# A helical minibinder against a Zixibacteria response regulatory domain

The starting design is a 94-residue minibinder that lays helices 1, 2 and 4 against a mostly helical face of its target, a response regulatory domain-containing protein from unclassified candidate division Zixibacteria.

Target sequence: MKNILIVDDEEDIRSLYQCELEGEGYKTHSVASGEEALQFIGADTSVDLVILDIKMGLLDGLQVLERLRGMKSDLPVILNSAYSTYKNNFTSWLADAYLVKSPNLDELKTQVKELLAP

Starting design: SEEEREERAEIIFDLFMEEAKKDPSMRRVQKLMKEIVKKFQQGGDSGDPVAQEEIAELIEEIIEIAEEVEDDEELLEIAEFILEKLVEFLEAHQ

A model of the two together, with the target as the first chain:
Amino acid sequence: MKNILIVDDEEDIRSLYQCELEGEGYKTHSVASGEEALQFIGADTSVDLVILDIKMGLLDGLQVLERLRGMKSDLPVILNSAYSTYKNNFTSWLADAYLVKSPNLDELKTQVKELLAP
Amino acid sequence: SEEEREERAEIIFDLFMEEAKKDPSMRRVQKLMKEIVKKFQQGGDSGDPVAQEEIAELIEEIIEIAEEVEDDEELLEIAEFILEKLVEFLEAHQ
């Protein structure tokens, strides 16, 4: 069973994504901030993929991604943003996918499945 | 112009994300980028000469890939763009 970490400061997003991805057969955990994400991954937890919001409070998702590459360079990361403009920031290129937030989660589910495929 | 550069970056970003899924050379570039950032975070940003030498070797591997794909205009453009942005990233953090 694959473990997905959802990092987003909006509870409605965390709840929706957990419900939908658990319905696909994944185990999920969610955190509200970048610092919580780094603590969770640094605690030697089993995380197979991260869904990472860019625009968060103090520690934004691009800062989290950059730190993750120093910790777990091969951990799949999907960036999740209201805007495509963060594609201009080179740090976004360290992700494995970039999704613009949508009420339709089909593309998210597709990317998760592809990135977790053996 | 700056607007044109931003549009180009988004286009190349999307092309790279798709090509890294299906092209072995671009998948290798993706892995090298991640390894370069890892080495930078672990010592290269503080001037560790071993880490900086390892980063230079990884960049050379990307250059070799750019040479290998030079007949494919799209893949060459992706590789050259990545090299340009990697150098800018590393210089900004010195």
């Amino acid at each position: 069973m694959k473990n997905i970490l959802i990092v987003d400061d909006e509870e409605d997003i965390r709840s929706l994504y957990q419900c939908e991805l658990e319905g696909e057969g994944y185990k999920t955990h969610s955190v509200a901030s970048g610092e919580e994400a780094l603590q969770f991954i640094g605690a030697d937890t089993s995380v197979d993929l991260v869904i990472l919001d860019i625009k968060m409070g103090l520690l934004d998702g691009l800062q989290v991604l950059e730190r993750l590459r120093g910790m777990k360079s091969d951990l799949p990361v999907i960036l999740n943003s209201a805007y495509s403009t963060y594609k201009n920031n080179f740090t976004s290129w360290l992700a494995d996918a970039y999704l613009v937030k949508s009420p339709n989660l089909d593309e998210l589910k597709t990317q998760v499945k592809e990135l977790l495929a053996p | 112009s700056e607007e044109e550069r931003e549009e180009r970056a988004e286009i190349i970003f999307d092309l790279f994300m798709e090509e890294a899924k299906k092209d072995p050379s671009m998948r290798r570039v993706q892995k090298l980028m991640k390894e370069i950032v890892k080495k930078f975070q672990q010592g290269g940003d503080s001037g560790d000469p071993v880490a900086q030498e390892e980063i230079a070797e990884l960049i050379e591997e990307i250059i070799e890939i750019a040479e290998e794909v030079e007949d494919d205009e799209e893949l060459l453009e992706i590789a050259e763009f990545i090299l340009e942005k990697l150098v800018e990233f590393l210089e900004a953090h010195q």

Hydrophobic side chains from all three helices gather around the target's Phe90, Trp93 and Leu94. Around them, binder helix 1 makes polar contacts with target Ser84, Lys87, Gln111 and Glu114, and helix 2 with target Glu66, Gly70 and Asp96.

All structures here are computed, and the effect of each change is inferred from a model's assessment of the interface rather than measured. Each step modifies the binder and is compared with the working design, the best so far.

## Step 1: Glu6Ala, Met33Tyr, Lys34Gly

With Glu6Ala, Met33Tyr and Lys34Gly, predicted affinity decreases sharply. The variant cannot be placed reliably, so its contacts are unknown. Previously, Glu6 touched target Asn88, Met33 lay against Phe90 and Trp93, and Lys34 formed a salt bridge with Asp96. Glycine cannot form that bridge and may destabilize helix 2. The starting design stays.

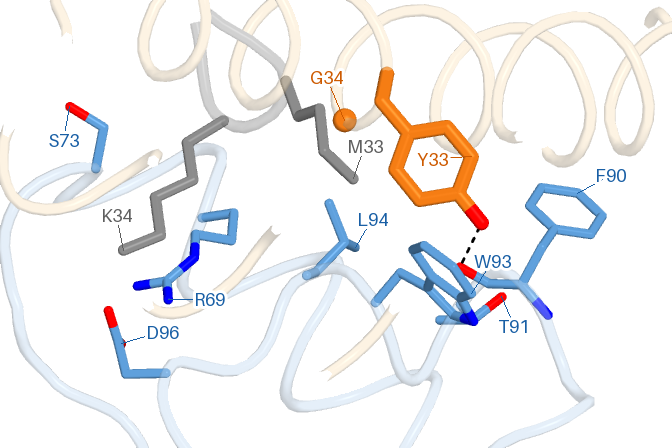
Met33Tyr and Lys34Gly near target Arg69, Phe90, Trp93 and Asp96, with old side chains gray, new ones orange and target residues blue. Throughout, dashed lines are the polar contacts of just the one model drawn; the text follows the consensus of the predictions, so the two can differ.

## Step 2: Glu10Tyr, Phe13Trp

Glu10Tyr and Phe13Trp together are expected to hurt badly and are dropped. Tyr10 gives up the hydrogen bond to target Ser84 and lies along Thr85, Lys87 and Asn88. Trp13 stays among target Lys87, Trp93 and Tyr98 and hydrogen bonds to Ser92. The bulkier rings may displace helix 1, since binder Lys21 also loses its bond to target Gln111.

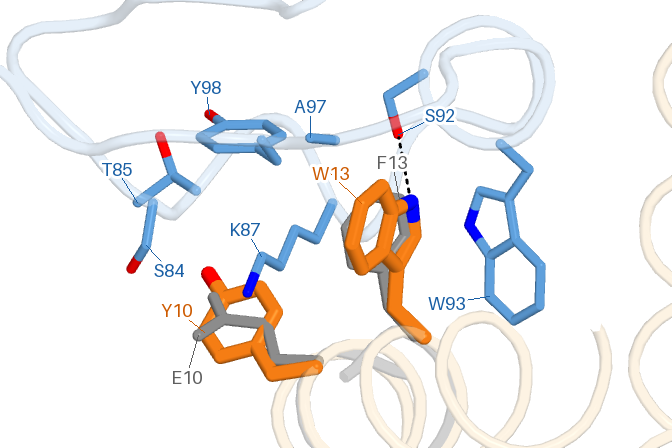
Phe13Trp and Glu10Tyr beside target Ser84, Lys87, Ser92, Trp93 and Tyr98.

## Step 3: Lys21Ala, Glu35Leu

Predicted binding is much weaker with Lys21Ala and Glu35Leu, and no dependable pose emerges. Glu35 had no consistent target contact, whereas Lys21 hydrogen bonded to target Gln111 and paired with Glu114. Losing that charged anchor is the likelier cause, though it is not tested alone. Neither change is kept.

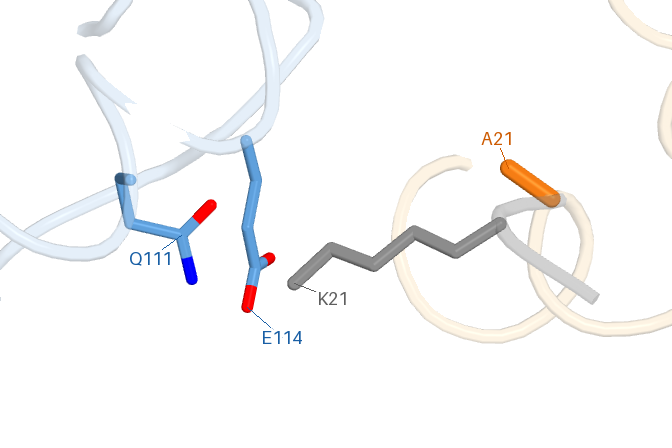
Lys21Ala, laid onto the earlier design's pose, beside target Gln111 and Glu114.

## Step 4: Lys21Arg, Val37Ile

Lys21Arg with Val37Ile leaves predicted affinity about the same. Arginine preserves the links to target Gln111 and Glu114 and also reaches Leu115 and the Asp96 backbone. Ile37 adds target Arg69 to its contact with Leu94, while binder Glu10 loses its bond to target Ser84. Either long, positive side chain seems acceptable at position 21, but the working design stands.

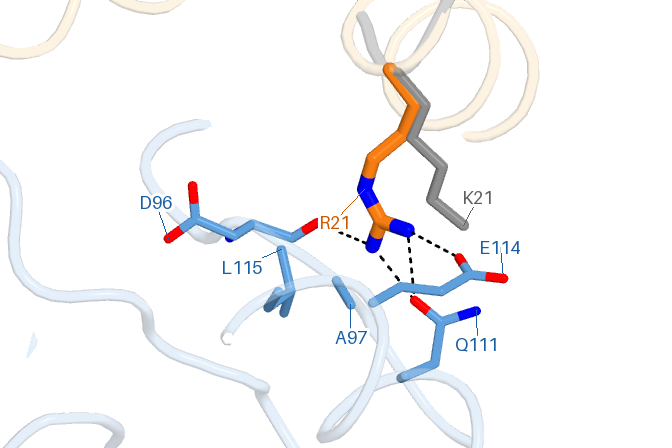
Lys21Arg among target Asp96, Gln111, Glu114 and Leu115.

## Step 5: Glu6Asp, Phe13Leu, Met33Tyr

Combining Glu6Asp, Phe13Leu and Met33Tyr is expected to reduce affinity greatly. Asp6 still touches target Asn88, and Tyr33 gains a hydrogen bond to the target's Phe90 backbone. However, Leu13 no longer reaches target Ser92, and binder Met17 slips off Trp93. Leucine may fill the site less well than a flat ring, or tyrosine may crowd the interface. The set is discarded.

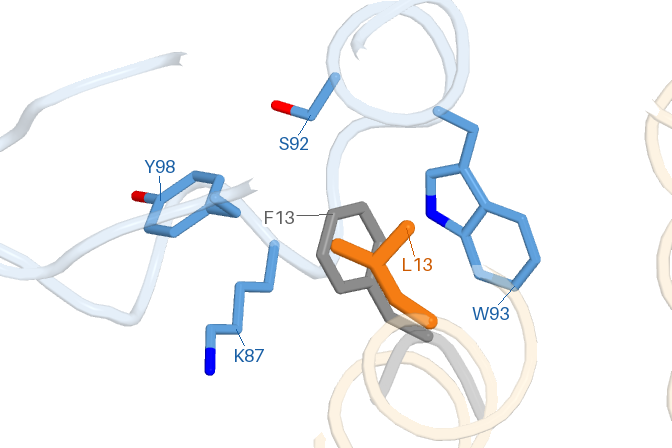
Phe13Leu against target Lys87, Ser92, Trp93 and Tyr98.

## Step 6: Met17Phe, Gln30Tyr, Gln41Lys

Met17Phe, Gln30Tyr and Gln41Lys bring a large decrease in predicted affinity and are not retained. No trustworthy pose is found. Before, Met17 rested on target Trp93 and Asp96, Gln30 grazed Ala95 and Asp96, and Gln41 hydrogen bonded to Glu66. Two new rings near the same target loop might be hard to accommodate.

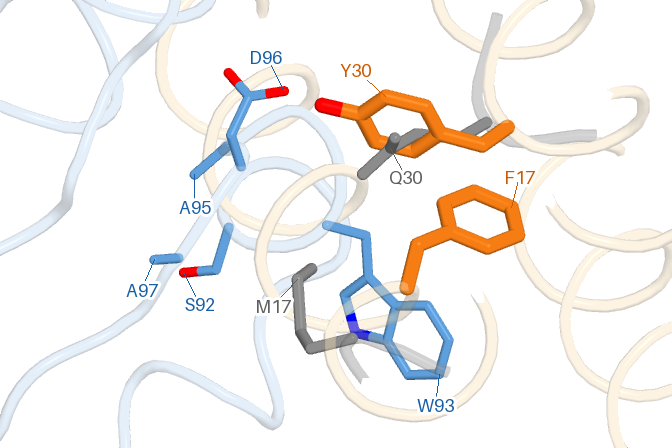
Met17Phe and Gln30Tyr, laid onto the earlier design's pose, near target Trp93, Ala95 and Asp96.

## Step 7: Glu10Thr, Gln41Asn, Leu86Trp

Predicted binding is weaker with Glu10Thr, Gln41Asn and Leu86Trp. Thr10 hydrogen bonds to target Asn88 instead of Ser84, and the shorter Asn41 keeps only the backbone bond to Glu66. Trp86 still meets target Phe90, but binder Phe89 loses both Phe90 and Glu66, perhaps pushed aside by the larger ring. The working design is unchanged.

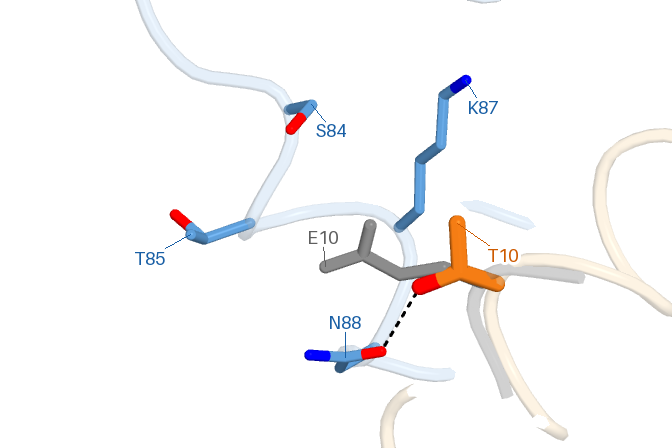
Glu10Thr beside target Ser84, Thr85, Lys87 and Asn88.

## Step 8: Ile12Leu, Asp14Tyr

Ile12Leu plus Asp14Tyr is expected to hurt substantially, so both are left behind. Leu12 only skims target Trp93, where isoleucine sat snugly. Tyr14 replaces a salt bridge to target Lys87 with a neutral hydrogen bond, and binder Glu10 takes up the bridge while releasing Ser84. Looser packing and the rearranged charge pairing could both contribute.

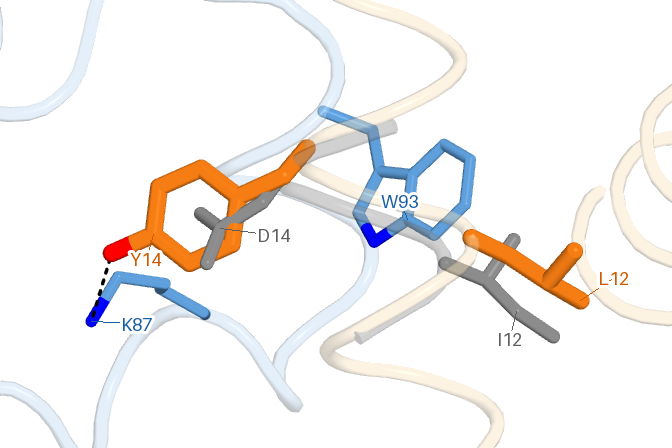
Asp14Tyr and Ile12Leu with target Lys87 and Trp93.

## Step 9: Lys38Ala, Ile82Ala, Phe89Trp

With Lys38Ala, Ile82Ala and Phe89Trp, predicted affinity increases. Trp89 keeps the contacts with target Glu66 and Phe90 and adds a hydrogen bond to Glu66, which phenylalanine cannot donate. Ala82 still touches target Trp93. Ala38 largely withdraws from Ser73 and removes a positive charge near target Arg69. Any of these may contribute, and all three enter the working design.

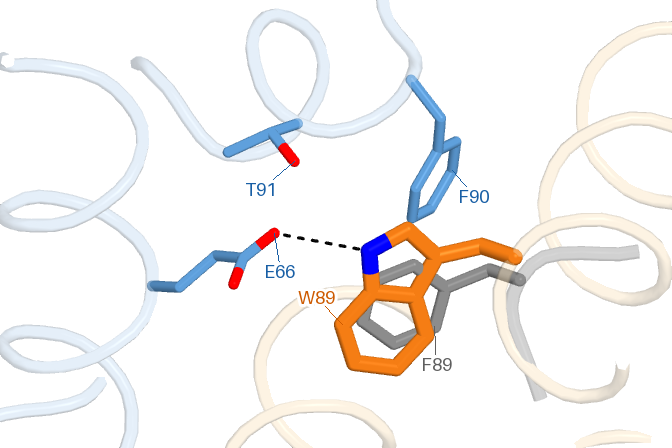
Phe89Trp beside target Glu66, Phe90 and Thr91.

## Step 10: Ala38Ile, Phe81Tyr, His93Val

Ala38Ile, Phe81Tyr and His93Val are expected to reduce affinity and are set aside. Ile38 now leans on target Arg69, Tyr81 stays on Trp93, and Val93 loses histidine's faint contact with Glu66. Helices 2 and 4 gain contacts, but helix 1 loosens, including binder Ile12 leaving target Trp93. The binder may be tilting unfavorably.

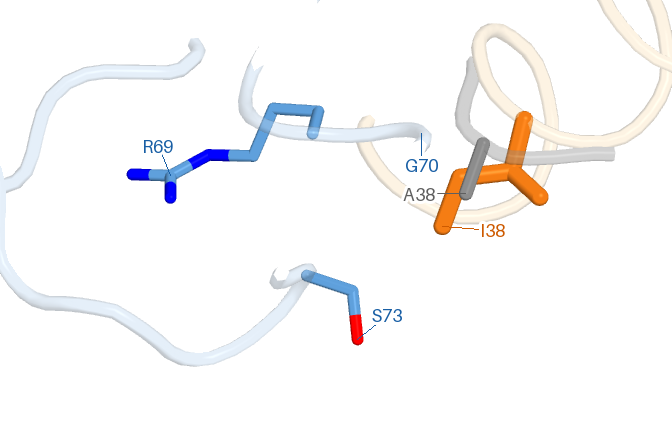
Ala38Ile near target Arg69, Gly70 and Ser73.

## Step 11: Lys34Asn, Leu86Met, Trp89Tyr

Predicted affinity decreases with Lys34Asn, Leu86Met and Trp89Tyr. Asn34 turns a like-charge approach to target Arg69 into a hydrogen bond, but forfeits the salt bridge to Asp96. Met86 and Tyr89 retain their predecessors' contacts, including the bond from position 89 to target Glu66. The missing bridge or the smaller ring could be responsible, and the working design stays.

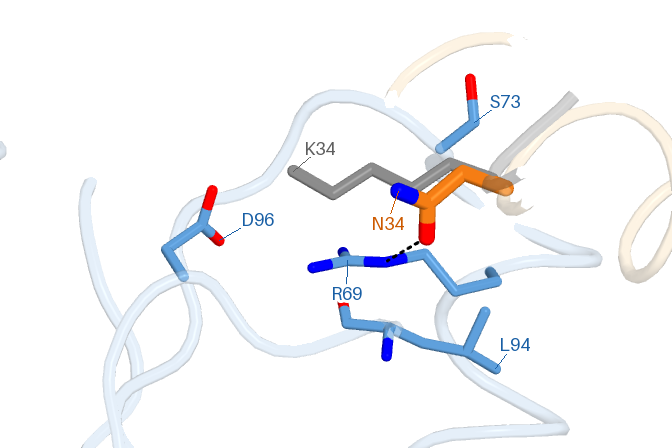
Lys34Asn among target Arg69, Ser73, Leu94 and Asp96.

## Step 12: Phe13His, Lys85Glu, Trp89Phe

Phe13His, Lys85Glu and Trp89Phe are together expected to hurt. His13 keeps the same neighbors and hydrogen bonds to target Ser92, but puts a polar ring in a largely hydrophobic site. Glu85 remains against target Phe90, Phe89 cannot bond to Glu66, and binder Glu10 leaves target Ser84. Blame cannot be pinned on one change, and none is adopted.

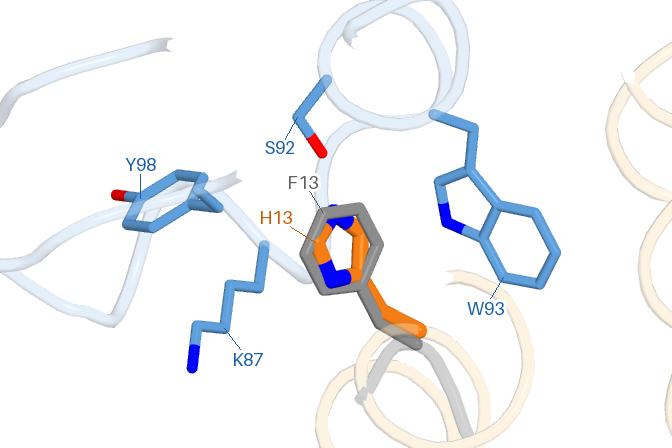
Phe13His surrounded by target Lys87, Ser92, Trp93 and Tyr98.

## Step 13: Phe13His, Lys85Met, Leu86Phe

When Phe13His accompanies Lys85Met and Leu86Phe, predicted binding is weaker, and the set is dropped. Met85 spreads from target Phe90 onto Asn88, Asn89 and Trp93, while Phe86 holds leucine's contact with Phe90. His13 again bonds to target Ser92. As the change shared with step 12, it is the natural suspect.

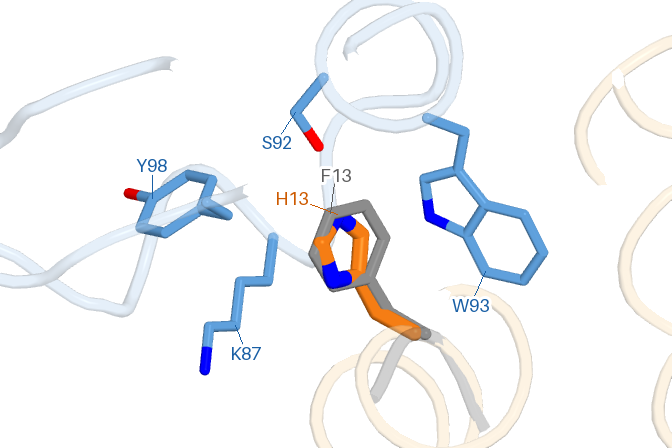
Phe13His with target Lys87, Ser92, Trp93 and Tyr98.

## Step 14: Glu6Ala, Met33Leu

Glu6Ala and Met33Leu are expected to enhance affinity, and both join the working design. Ala6 mostly lets go of target Asn88, and Leu33 touches Phe90 and Trp93 just as methionine did, so the contacts offer no clear explanation. The less flexible leucine may cost less to fix in place. Glu6Ala now looks an unlikely sole cause of the step 1 loss.

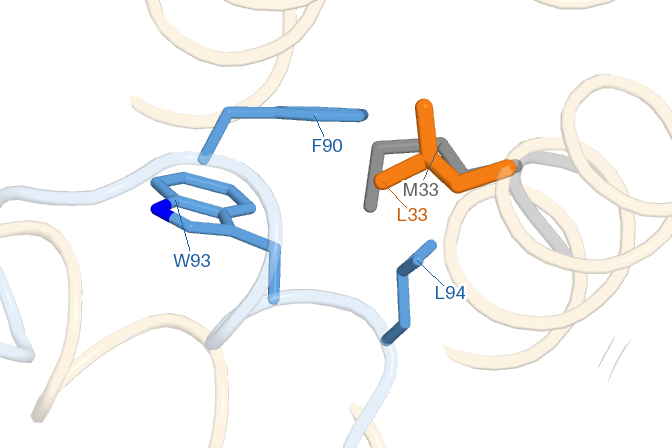
Met33Leu against target Phe90, Trp93 and Leu94.

## Step 15: Glu10Met, Gln42His

Predicted binding is essentially unchanged by Glu10Met and Gln42His, which are not carried forward. Met10 keeps target Lys87 but loses Ser84, while His42 preserves the bond to the Gly70 backbone and sits closer against that residue. Binder Gln30 and Gln41 gain hydrogen bonds to the target backbone. The Ser84 bond appears dispensable, or at least replaceable.

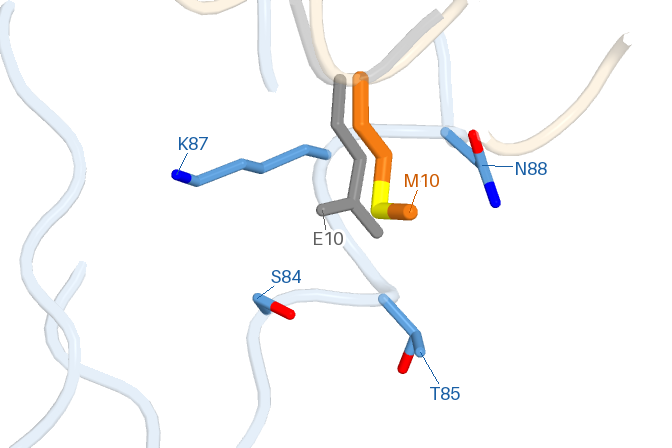
Glu10Met near target Ser84, Thr85, Lys87 and Asn88.

## Step 16: Phe13Tyr, Leu33Phe, Ile78Pro

Predicted affinity decreases steeply with Phe13Tyr, Leu33Phe and Ile78Pro. Tyr13 adds a hydrogen bond to the target's Ser92 backbone, but Phe33 loses Trp93, and Pro78 only brushes it where isoleucine made firm contact. Proline is also likely to disrupt helix 4. The working design is retained.

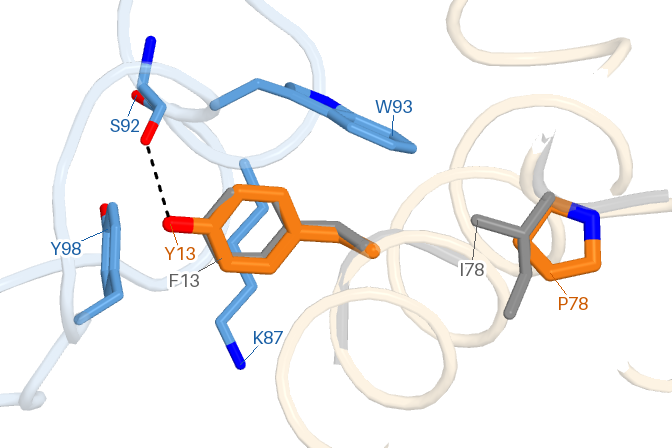
Phe13Tyr and Ile78Pro around target Lys87, Ser92, Trp93 and Tyr98.

## Step 17: Ala9Met, Phe13Asn

Ala9Met with Phe13Asn is expected to reduce affinity markedly and is discarded. Met9 makes fuller contact with target Asn88. Asn13 hydrogen bonds to target Ser92 but no longer reaches Tyr98, and binder Leu33 comes off Trp93. A small polar side chain probably leaves the phenylalanine site underfilled.

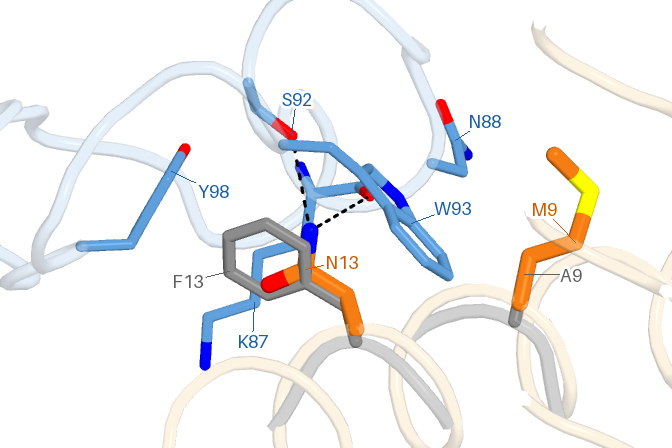
Phe13Asn and Ala9Met near target Lys87, Asn88, Ser92, Trp93 and Tyr98.

## Step 18: Phe16Trp, Ile78Trp

Phe16Trp and Ile78Trp make predicted binding far weaker. Both tryptophans touch target Trp93, as the old residues did, but binder Met17 and Leu33 lose hold of it. The added bulk seems to keep Trp93 from settling among its other partners. Neither change is kept.

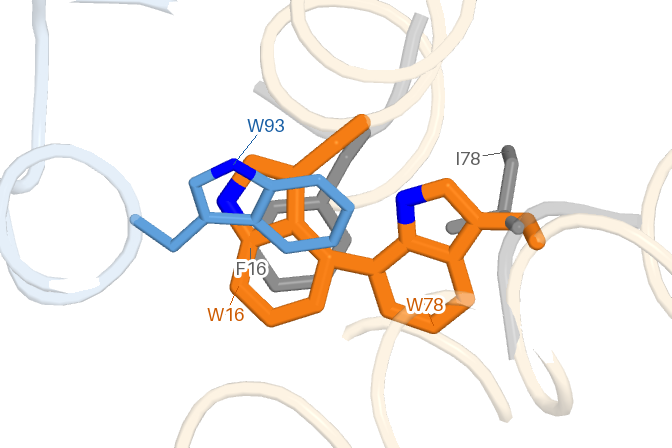
Phe16Trp and Ile78Trp around target Trp93.

## Step 19: Ser25His, Gln30Ala, Ala82Gly

Ser25His, Gln30Ala and Ala82Gly are expected to hurt severely, and the variant has no reliable placement. Ser25 had no lasting target contact, and Gln30 only skirted target Ala95 and Asp96. Ala82 touched target Trp93, so glycine may both open a gap and weaken helix 4. The working design stays.

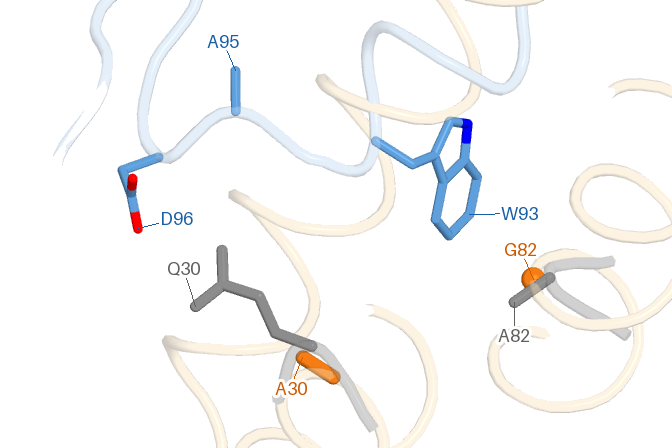
Ala82Gly and Gln30Ala, laid onto the earlier design's pose, near target Trp93, Ala95 and Asp96.

## The resulting design

The best design overall comes from step 14 and carries Glu6Ala, Met33Leu, Lys38Ala, Ile82Ala and Phe89Trp. Its predicted binding is stronger than that of the starting design, and its interface is modelled with confidence.

Final sequence: SEEERAERAEIIFDLFMEEAKKDPSMRRVQKLLKEIVAKFQQGGDSGDPVAQEEIAELIEEIIEIAEEVEDDEELLEIAEFALEKLVEWLEAHQ

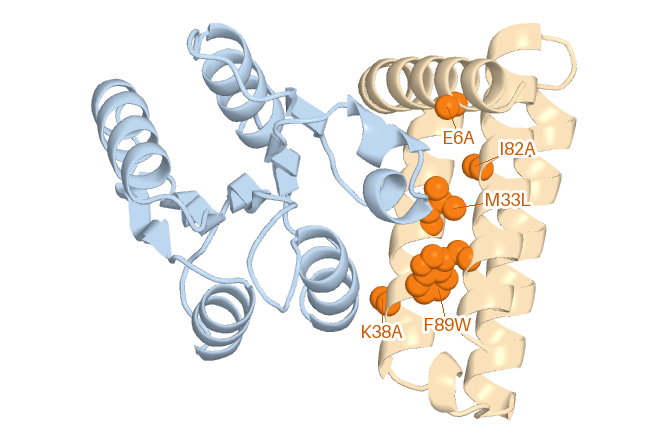
The whole final complex, with the target pale blue, the binder pale orange and side chains that differ from the start as orange spheres.

## What this target wants from a binder

The predictions favor a close-fitting hydrophobic pocket for target Trp93, formed by binder Ile12, Phe13, Phe16, Met17, Leu33, Ile78, Phe81 and Ala82. Position 13 appears to want phenylalanine: every replacement belongs to a set expected to reduce affinity, even when it adds a hydrogen bond to target Ser92. Position 33 fares best with leucine, and alanine suffices at 82.

Target Phe90 is covered by binder Leu33, Lys85, Leu86 and Trp89. At 89, the favored tryptophan offers both a broad ring and a hydrogen bond donor for target Glu66. Around the rim, the predictions favor complementary charges: Asp14 for target Lys87, lysine or arginine at 21 for Glu114, and Lys34 for Asp96. Peripheral positions 6 and 38 can be alanine.

The changes to avoid are larger rings crowding target Trp93, glycine or proline in the contacting helices, and removal of the rim's salt bridges. Because changes always come in groups, these preferences are inferences, and extra contacts alone are a poor guide to predicted affinity.